# Designing a minibinder against a Myxococcales DUF3109 family protein

The target is a DUF3109 family protein from a Myxococcales bacterium.

Target sequence: MTDDPRPLVAGLRVDASVFGPTRGARCDLRVCRAACCRQGIWVDVAHIAAVRARAADIAPHLPPERRDPAGWFDEAEVMVHADFPSGRGHPTEVLIDPAEPALDTCVFRRPDYLCALQITDPALKPYDCYTYPLLKSEGELTLDRHSAQELGGADCQQPRQPAGRVVDVFRDELKLMLSEADLAALLALAGRAAER

Starting binder sequence: MNPISKFIVKKYMKKVEGMNLEELKKFTMELYKEIIKILRKLRFHARQNYSNMELWQQLFDVGEVYRELKKRFAKKKEELEKQ

Here is the predicted structure of the unmutated complex.
């Protein structure tokens, strides 16, 4: 049951990638143009309901062609998974441009690369969007491997100078995921890993 | 291109053989939407490493079809503009 050698922090097994150097730096919208939003994200059904309940507040932050809430989520696609508090999620709609795939976008990403949900009310932004590229899933704390390895991913995961440790570059994200005490424990473990 | 992808590409090229430019554009757009659906699933399953090899194979196959369709669209468009 507990044969996993990875250290445990706040009940989470911490993947080795969290203790290592980051491949990239903090997001810079002039460079990354919110590339992590190109393919949308899966959102819990209760959170979808909360977003729709605020549609009148959100819509003015979107281009006119995107203001109909019926176009915000692809409810024909369902993910059943325990990571969703309601057990189920749907993805945000993605607007596509086959001639320029770099212009594909989550419906909520504005032309200035800011998120309409976050502008309206930070509580409306899905948790996974706030903590990206870190993931807390299935008892594990890790980096989102999808963007870095397989899809040409978010610019924040591309090599840049200066590179730093994951725990330093994404400290703000870790503060959202962990208590102060648990963060301190994580940082102590990261210090020991750096000495090796 | 591996043999499975070659077979799938050939099947799709036959399916679109008689399409005009607008029909080909629509079909290519629908295929790209399927690619996006696969990518969203893979992004969610990134935590599972290689556990979803079927999705990766699907992405590779559909991606090869999409690339071939883009070539045919560009060629047909070029031919019409030379009239």
């Amino acid at each position: 049951m507990t044969d996993d050698p990875r250290p445990l922090v706040a009940g989470l097994r911490v993947d080795a990638s969290v203790f290592g150097p980051t491949r990239g730096a903090r997001c810079d919208l002039r460079v990354c143009r919110a590339a992590c939003c190109r393919q949308g994200i899966w959102v819990d059904v209760a959170h979808i309901a909360a977003v729709r309940a605020r549609a009148a507040d959100i819509a003015p932050h979107l281009p006119p062609e995107r203001r109909d809430p019926a176009g915000w989520f692809d409810e024909a696609e369902v993910m059943v998974h325990a990571d969703f508090p309601s057990g189920r999620g749907h993805p945000t709609e993605v607007l596509i441009d086959p001639a320029e795939p770099a212009l594909d976008t989550c419906v909520f990403r504005r032309p200035d690369y800011l998120c309409a949900l976050q502008i309206t009310d930070p509580a409306l932004k899905p948790y996974d969007c706030y903590t990206y590229p870190l993931l807390k899933s299935e008892g594990e704390l890790t980096l989102d491997r999808h963007s870095a390895q397989e899809l040409g991913g978010a610019d924040c995961q591309q090599p840049r100078q200066p590179a730093g440790r994951v725990v330093d570059v994404f400290r703000d994200e870790l503060k959202l995921m962990l208590s102060e005490a648990d963060l301190a424990a994580l940082l102590a473990l990261a210090g020991r890993a750096a000495e090796r | 291109m591996n043999p499975i992808s070659k077979f799938i590409v050939k099947k799709y090229m036959k399916k679109v053989e008689g399409m005009n430019l607008e029909e080909l554009k629509k079909f290519t757009m629908e295929l790209y939407k399927e690619i996006i659906k696969i990518l969203r699933k893979l992004r969610f399953h990134a935590r599972q490493n290689y556990s979803n090899m079927e999705l990766w194979q699907q992405l590779f196959d559909v991606g090869e079809v999409y690339r071939e369709l883009k070539k045919r669209f560009a060629k047909k468009k070029e031919e019409l503009e030379k009239q």

Every structure and outcome here reflects a computed view of the interface, with nothing measured at the bench.

## Round 1: F44L

Introducing F44L gave much looser predicted binding. Phe44, on the binder's second helix, had packed against the target's Trp42, Met79, His81 and Phe84, and the variant could not be placed reliably. Leucine is hydrophobic too, but probably lacked the broad face needed to cover this largely aromatic patch.

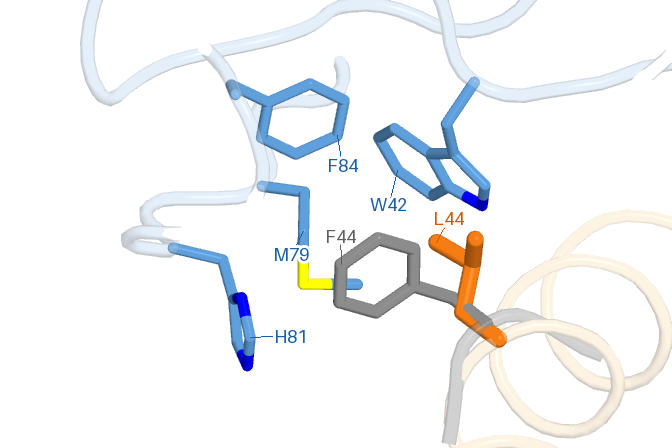
F44L overlaid on the earlier pose, with the old side chain in gray, the new one in orange and target Trp42, Met79, His81 and Phe84 in blue. Only one of the repeated predictions is pictured each time, with dashes for its possible hydrogen bonds; the text goes by what most predictions agree on, which may be fewer bonds.

## Round 2: F44Q

Computationally, the binder carrying F44Q bound far less favorably than the running best. No dependable pose emerged. Glutamine replaces the ring with a flexible, polar amide, likely a poor partner for the target's Trp42, Met79 and Phe84.

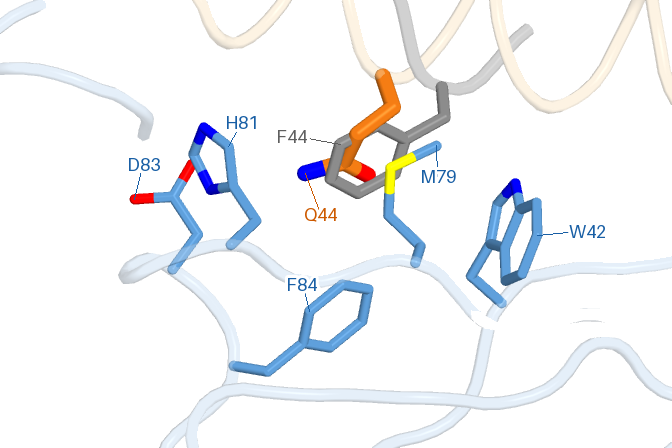
F44Q beside target Trp42, Met79, His81 and Phe84.

## Round 3: R43Y

With R43Y engineered in, the binder was predicted to be an essentially unchanged partner. Arg43, on helix 2, had formed a salt bridge with the target's Asp144, hydrogen-bonded to the Cys36 backbone and contacted His146. Tyrosine made only a hydrogen bond to Asp144, while binder Gln48 gained packing against target Ser137. A neutral donor apparently sufficed here, but the running best kept arginine.

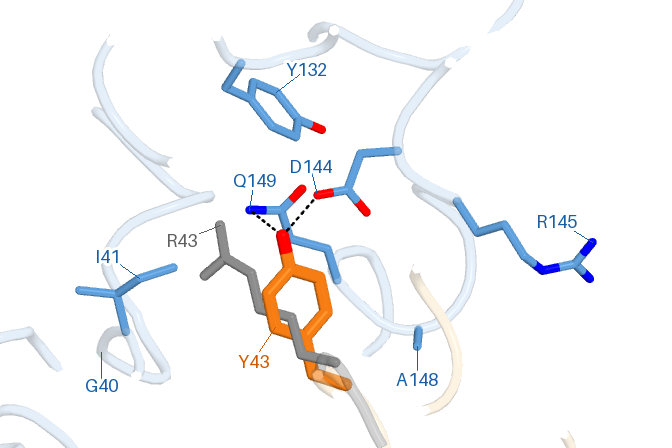
R43Y near target Tyr132, Asp144 and Arg145.

## Round 4: K41Y

For binding to the target, K41Y was predicted to be detrimental. Lys41, on helix 2, had only grazed the target's Trp42, Glu77 and Met79, yet the tyrosine variant had no trustworthy pose. Losing a positive charge near Glu77 may have mattered, though such light contacts explain little.

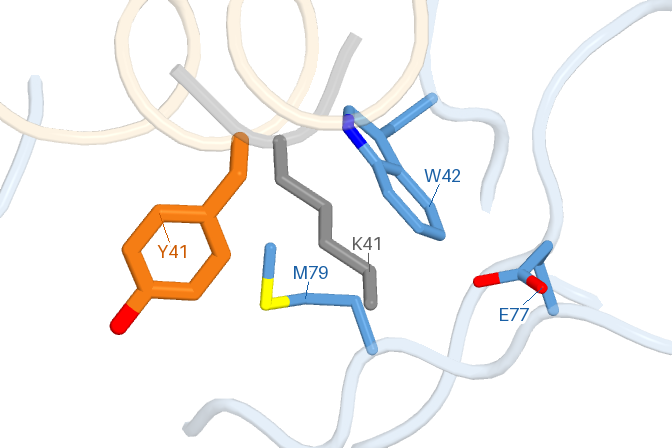
K41Y with target Trp42, Glu77 and Met79.

## Round 5: Y32F

In the modelled complex, Y32F was a strongly affinity-reducing change. Tyr32, on helix 2, had rested against the target's Ile96, Pro101 and Asp104 and hydrogen-bonded to Asp104. Phenylalanine keeps the ring without its hydroxyl, and the variant's placement was uncertain. A bulky ring with nothing to offer the nearby carboxylate may fit this loop poorly.

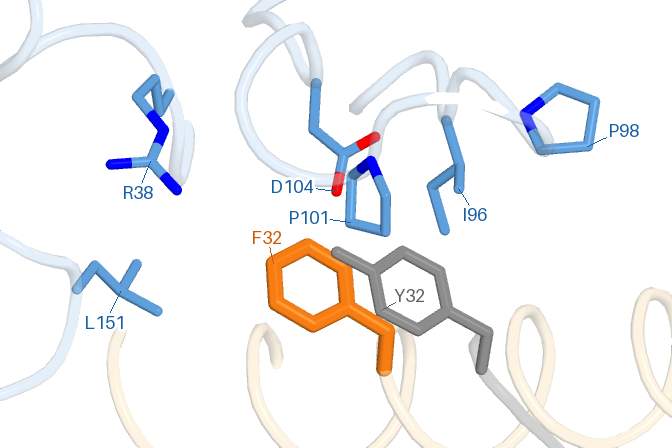
Y32F among target Ile96, Pro98, Pro101 and Asp104.

## Round 6: R40F

Introducing R40F loosened predicted binding sharply. Arg40, on helix 2, had packed against the target's Gln39, Trp42 and Pro91, formed a salt bridge with Asp74, hydrogen-bonded to the Thr92 backbone and made a backbone hydrogen bond with Trp42. The variant had no reliable pose. Phenylalanine can pack, but cannot replace the polar bonds of arginine's tip, which probably mattered here.

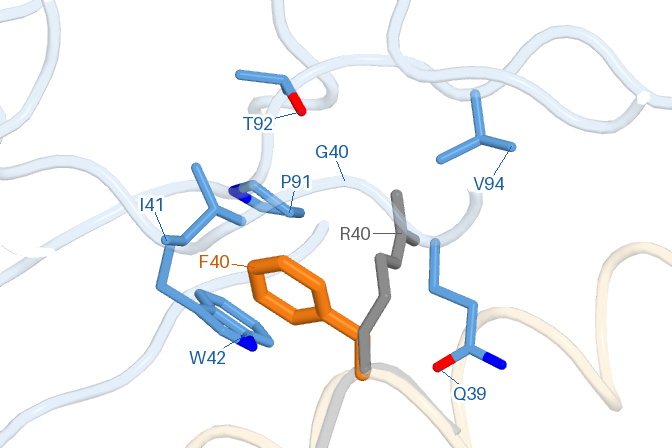
R40F overlaid on the earlier pose, near target Gln39, Trp42, Pro91 and Thr92.

## Round 7: R40W

The binder carrying R40W was computed to bind far less favorably than the running best, again without a clear pose. Tryptophan offers one hydrogen-bond donor but no charge for the target's Asp74, and its rigid rings may not fit where arginine's slender chain lay.

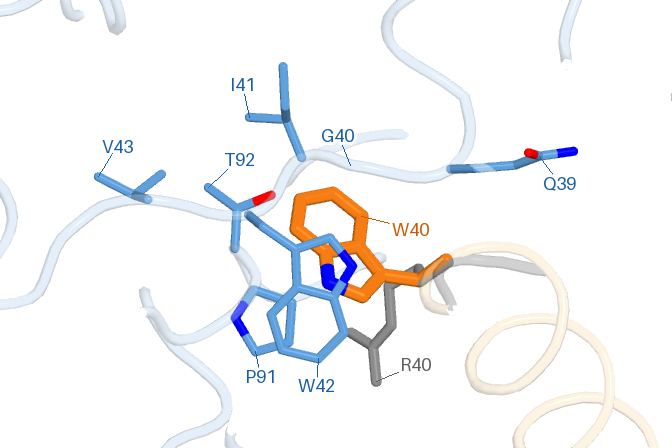
R40W overlaid on the earlier pose, near target Gln39, Trp42, Pro91 and Thr92.

## Round 8: Y66W

With Y66W built in, the binder was predicted to hold the target about as tightly as before. Tyr66, on helix 3, had hydrogen-bonded to the backbone of target Pro98, and tryptophan packed against that proline instead. The exchange appeared to be even, and the mutation was not carried forward.

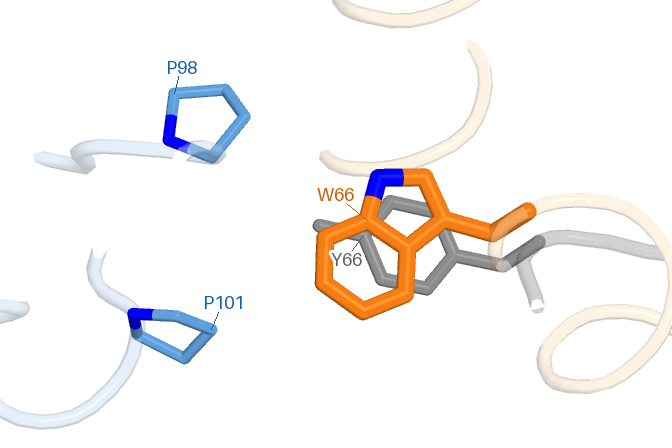
Y66W next to target Pro98 and Pro101.

## Round 9: A46R

For predicted binding, A46R was neutral. Ala46, on helix 2, had made a backbone hydrogen bond with the target's Arg145, whereas arginine merely brushed His146. The long side chain found no salt-bridge partner, and the lost bond seemed to cost little. Alanine stayed.

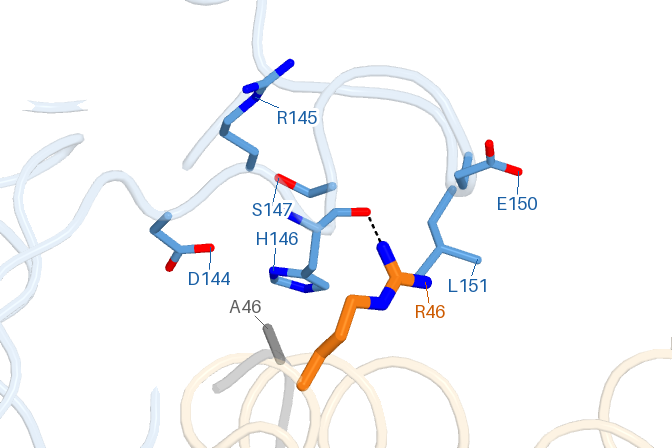
A46R near target Asp144, Arg145 and His146.

## Round 10: K33F

In the modelled complex, K33F was an affinity-reducing change. Lys33, on helix 2, had lain against the target's Ile96, and the variant could not be positioned with confidence. Phenylalanine might seem a natural neighbor for isoleucine, so that contact does not explain the loss.

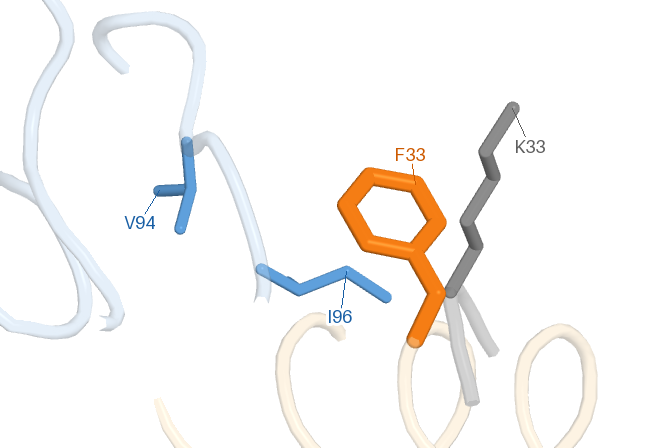
K33F beside target Val94 and Ile96.

## Round 11: R40T

Introducing R40T led to far looser predicted binding, with no settled pose. Threonine is polar, but probably too short to reach the target's Asp74 and Thr92. Together with the aromatic variants, this suggested that the position needed arginine's combination of length, charge and hydrogen-bond donors.

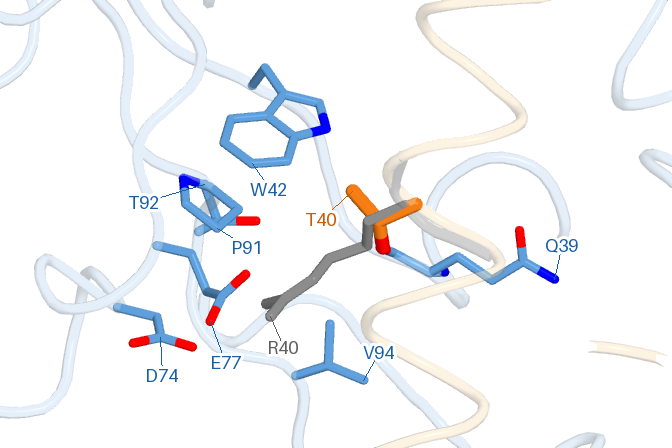
R40T overlaid on the earlier pose, near target Trp42, Asp74, Pro91 and Thr92.

## Round 12: Y32L

Computationally, the binder carrying Y32L bound favorably compared with the running best, and took its place. Leucine gave up tyrosine's contacts with the target's Pro101 and Asp104, kept Ile96 and added Pro98. One helical turn away, binder Ile36 gained packing against Ile96 and Asp104.

The hydrogen bond to Asp104 was therefore dispensable, and its loss alone could not explain Y32F. A smaller aliphatic side chain may have let the helix settle against this loop in a way that neither ring allowed.

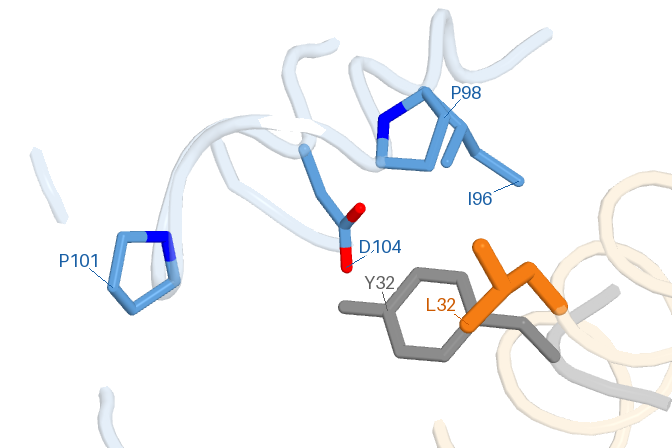
Y32L among target Ile96, Pro98, Pro101 and Asp104.

## Round 13: F44V

With F44V engineered into the new running best, the binder was predicted to be a much looser partner. Its pose was unresolved. Valine is smaller still than leucine and favors helices less, and it presumably left much of the target's Trp42, Met79, His81 and Phe84 uncovered.

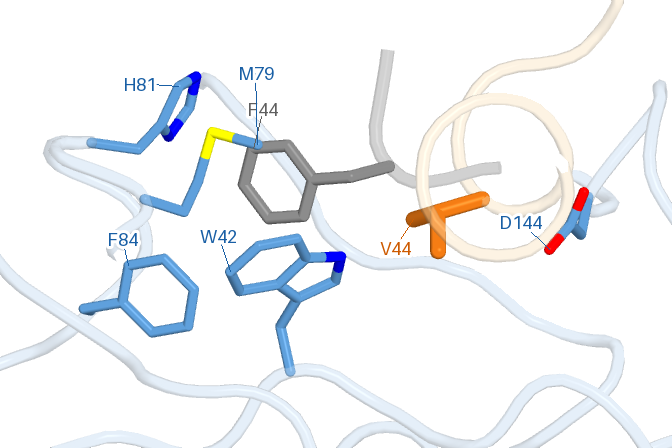
F44V overlaid on the earlier pose, facing target Trp42, Met79, His81 and Phe84.

## Round 14: K37Y

For binding to the target, K37Y was predicted to be highly detrimental. Lys37, on helix 2, lay against the target's Glu77 in the running best and had formed a salt bridge with it in the starting design. The variant had no credible pose. A flexible, positive side chain probably suited this acidic loop better than a neutral ring.

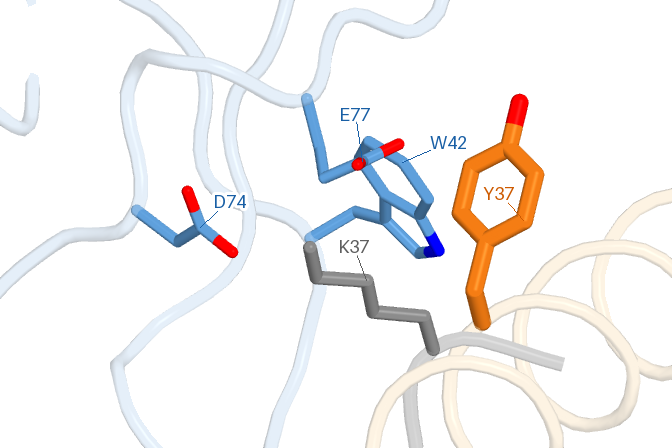
K37Y near target Trp42, Asp74 and Glu77.

## Round 15: K37H

In the modelled complex, K37H also reduced affinity greatly. Histidine kept the packing against target Glu77 and added a hydrogen bond to Asp74, while binder Arg40 gained one to the backbone of target Gln39. These contacts do not account for the drop, although histidine, like tyrosine, is mostly uncharged at neutral pH and may have lost lysine's attraction to the acidic pair.

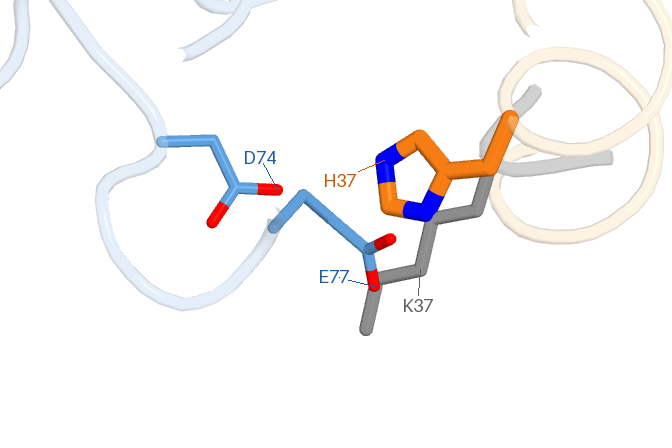
K37H with target Asp74 and Glu77.

## Round 16: R47N

Introducing R47N made predicted binding much looser. Arg47, on helix 2, had formed salt bridges with the target's Asp83 and Asp128 and packed against Leu135. Asparagine contacted only Glu140, and the binder shifted. Its Lys37 gained a salt bridge to target Glu77 as Lys41 lost one, Leu39 and Arg40 gained packing, and Ile36 left target Asp104. The short, neutral amide probably could not replace arginine as an anchor between the aspartates.

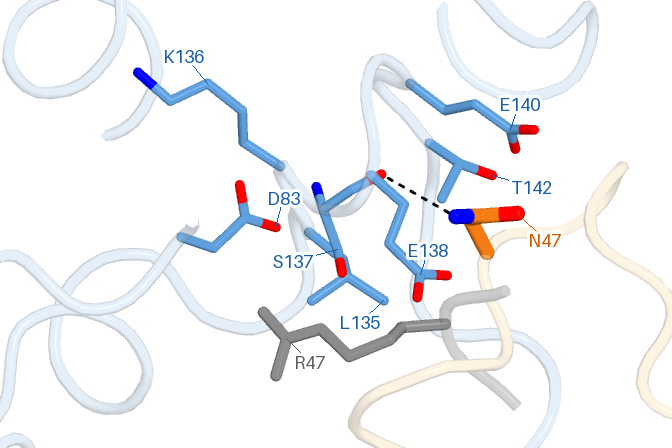
R47N near target Asp83, Leu135 and Glu140.

## Round 17: L59W

The binder carrying L59W was computed to bind far more favorably than the running best, and replaced it. Leu59, on helix 3, had made no consistent contact with the target. Tryptophan reached across to pack against Gln39, Ser147, Glu150 and Leu151, and hydrogen-bonded to Gln39. Its large indole, which carries a donor of its own, seemed well matched to this partly polar surface.

The pose also shifted. Binder Arg47 gained a salt bridge to Asp144 and a backbone hydrogen bond with Ser137, and Gln48 met His81. Binder Leu32, Ile36 and Arg43 lost their contacts with Pro98, Asp104 and Cys36, respectively. The gain may thus have come from the new seating as well as from the indole itself.

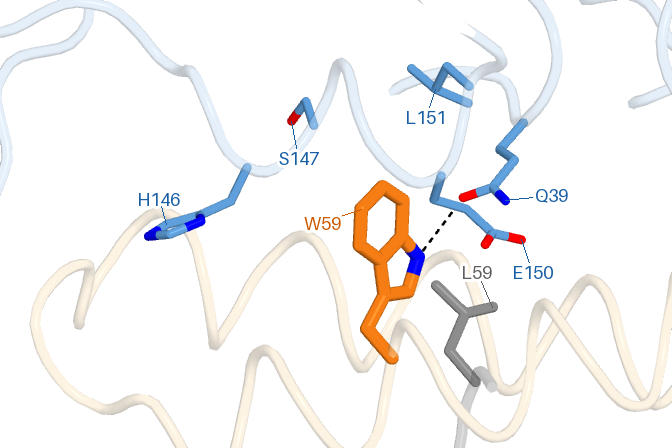
L59W with the old binder overlaid on the new pose, near target Gln39, Ser147, Glu150 and Leu151.

## Round 18: F44W

With F44W added, the binder was predicted to be an essentially unchanged partner. Tryptophan covered the same target residues as phenylalanine: Trp42, Met79, His81 and Phe84. Binder Arg40 regained its hydrogen bond to the Thr92 backbone, while Lys41 lost its salt bridge to Glu77 and Gln48 left His81. The patch appeared to accept either aromatic side chain, and phenylalanine was retained.

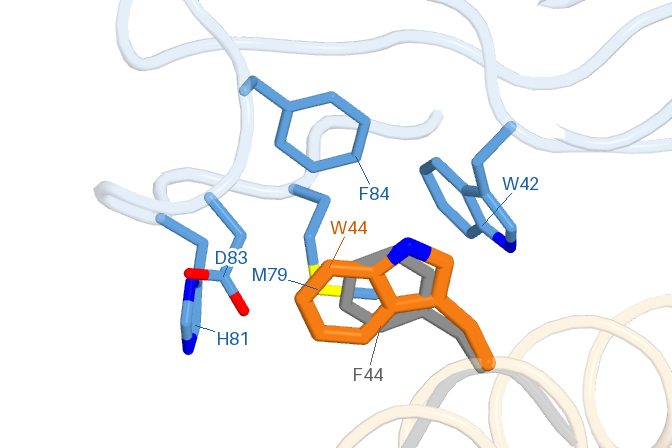
F44W facing target Trp42, Met79, His81 and Phe84.

## The final design

The best design overall carried Y32L and L59W. It had a confidently modelled interface and was predicted to bind far better than the starting binder.

Final binder sequence: MNPISKFIVKKYMKKVEGMNLEELKKFTMELLKEIIKILRKLRFHARQNYSNMELWQQWFDVGEVYRELKKRFAKKKEELEKQ

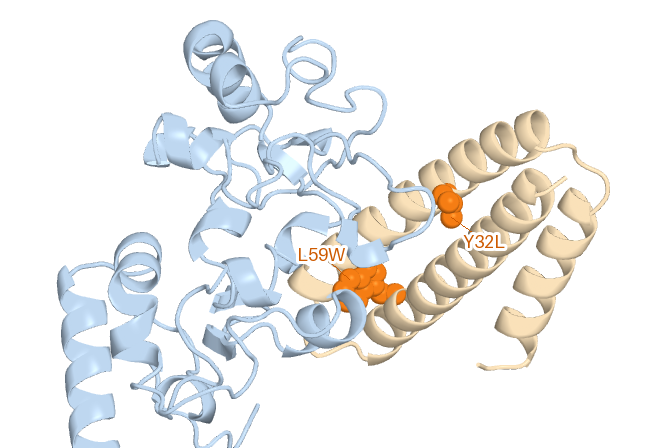
The final complex, with the target in pale blue, the binder in pale orange and the side chains changed from the start as orange spheres.

## What the predictions favor

On the binder's helix 2, the predictions favored an aromatic side chain at position 44 for the target's Trp42, Met79, His81 and Phe84. They also favored long, positive side chains facing the target's acidic residues: Arg40 at Asp74, Lys37 and Lys41 at Glu77, and Arg47 at Asp128 and Asp144 in the final pose. At position 32, leucine against target Ile96 was preferred to either ring tried.

On helix 3, they favored tryptophan at position 59, reaching the target's Gln39 and the helix bearing Ser147, Glu150 and Leu151. Binder Tyr50, Phe60 and Lys70 also made broad contacts in the final model, but were never varied. Positions 43, 46 and 66 each tolerated the one replacement tried, without gain.

The predictions argued against leucine, valine or glutamine at 44, phenylalanine at 32, aromatic rings at 33, 37, 40 and 41, and short, neutral side chains at 40 and 47.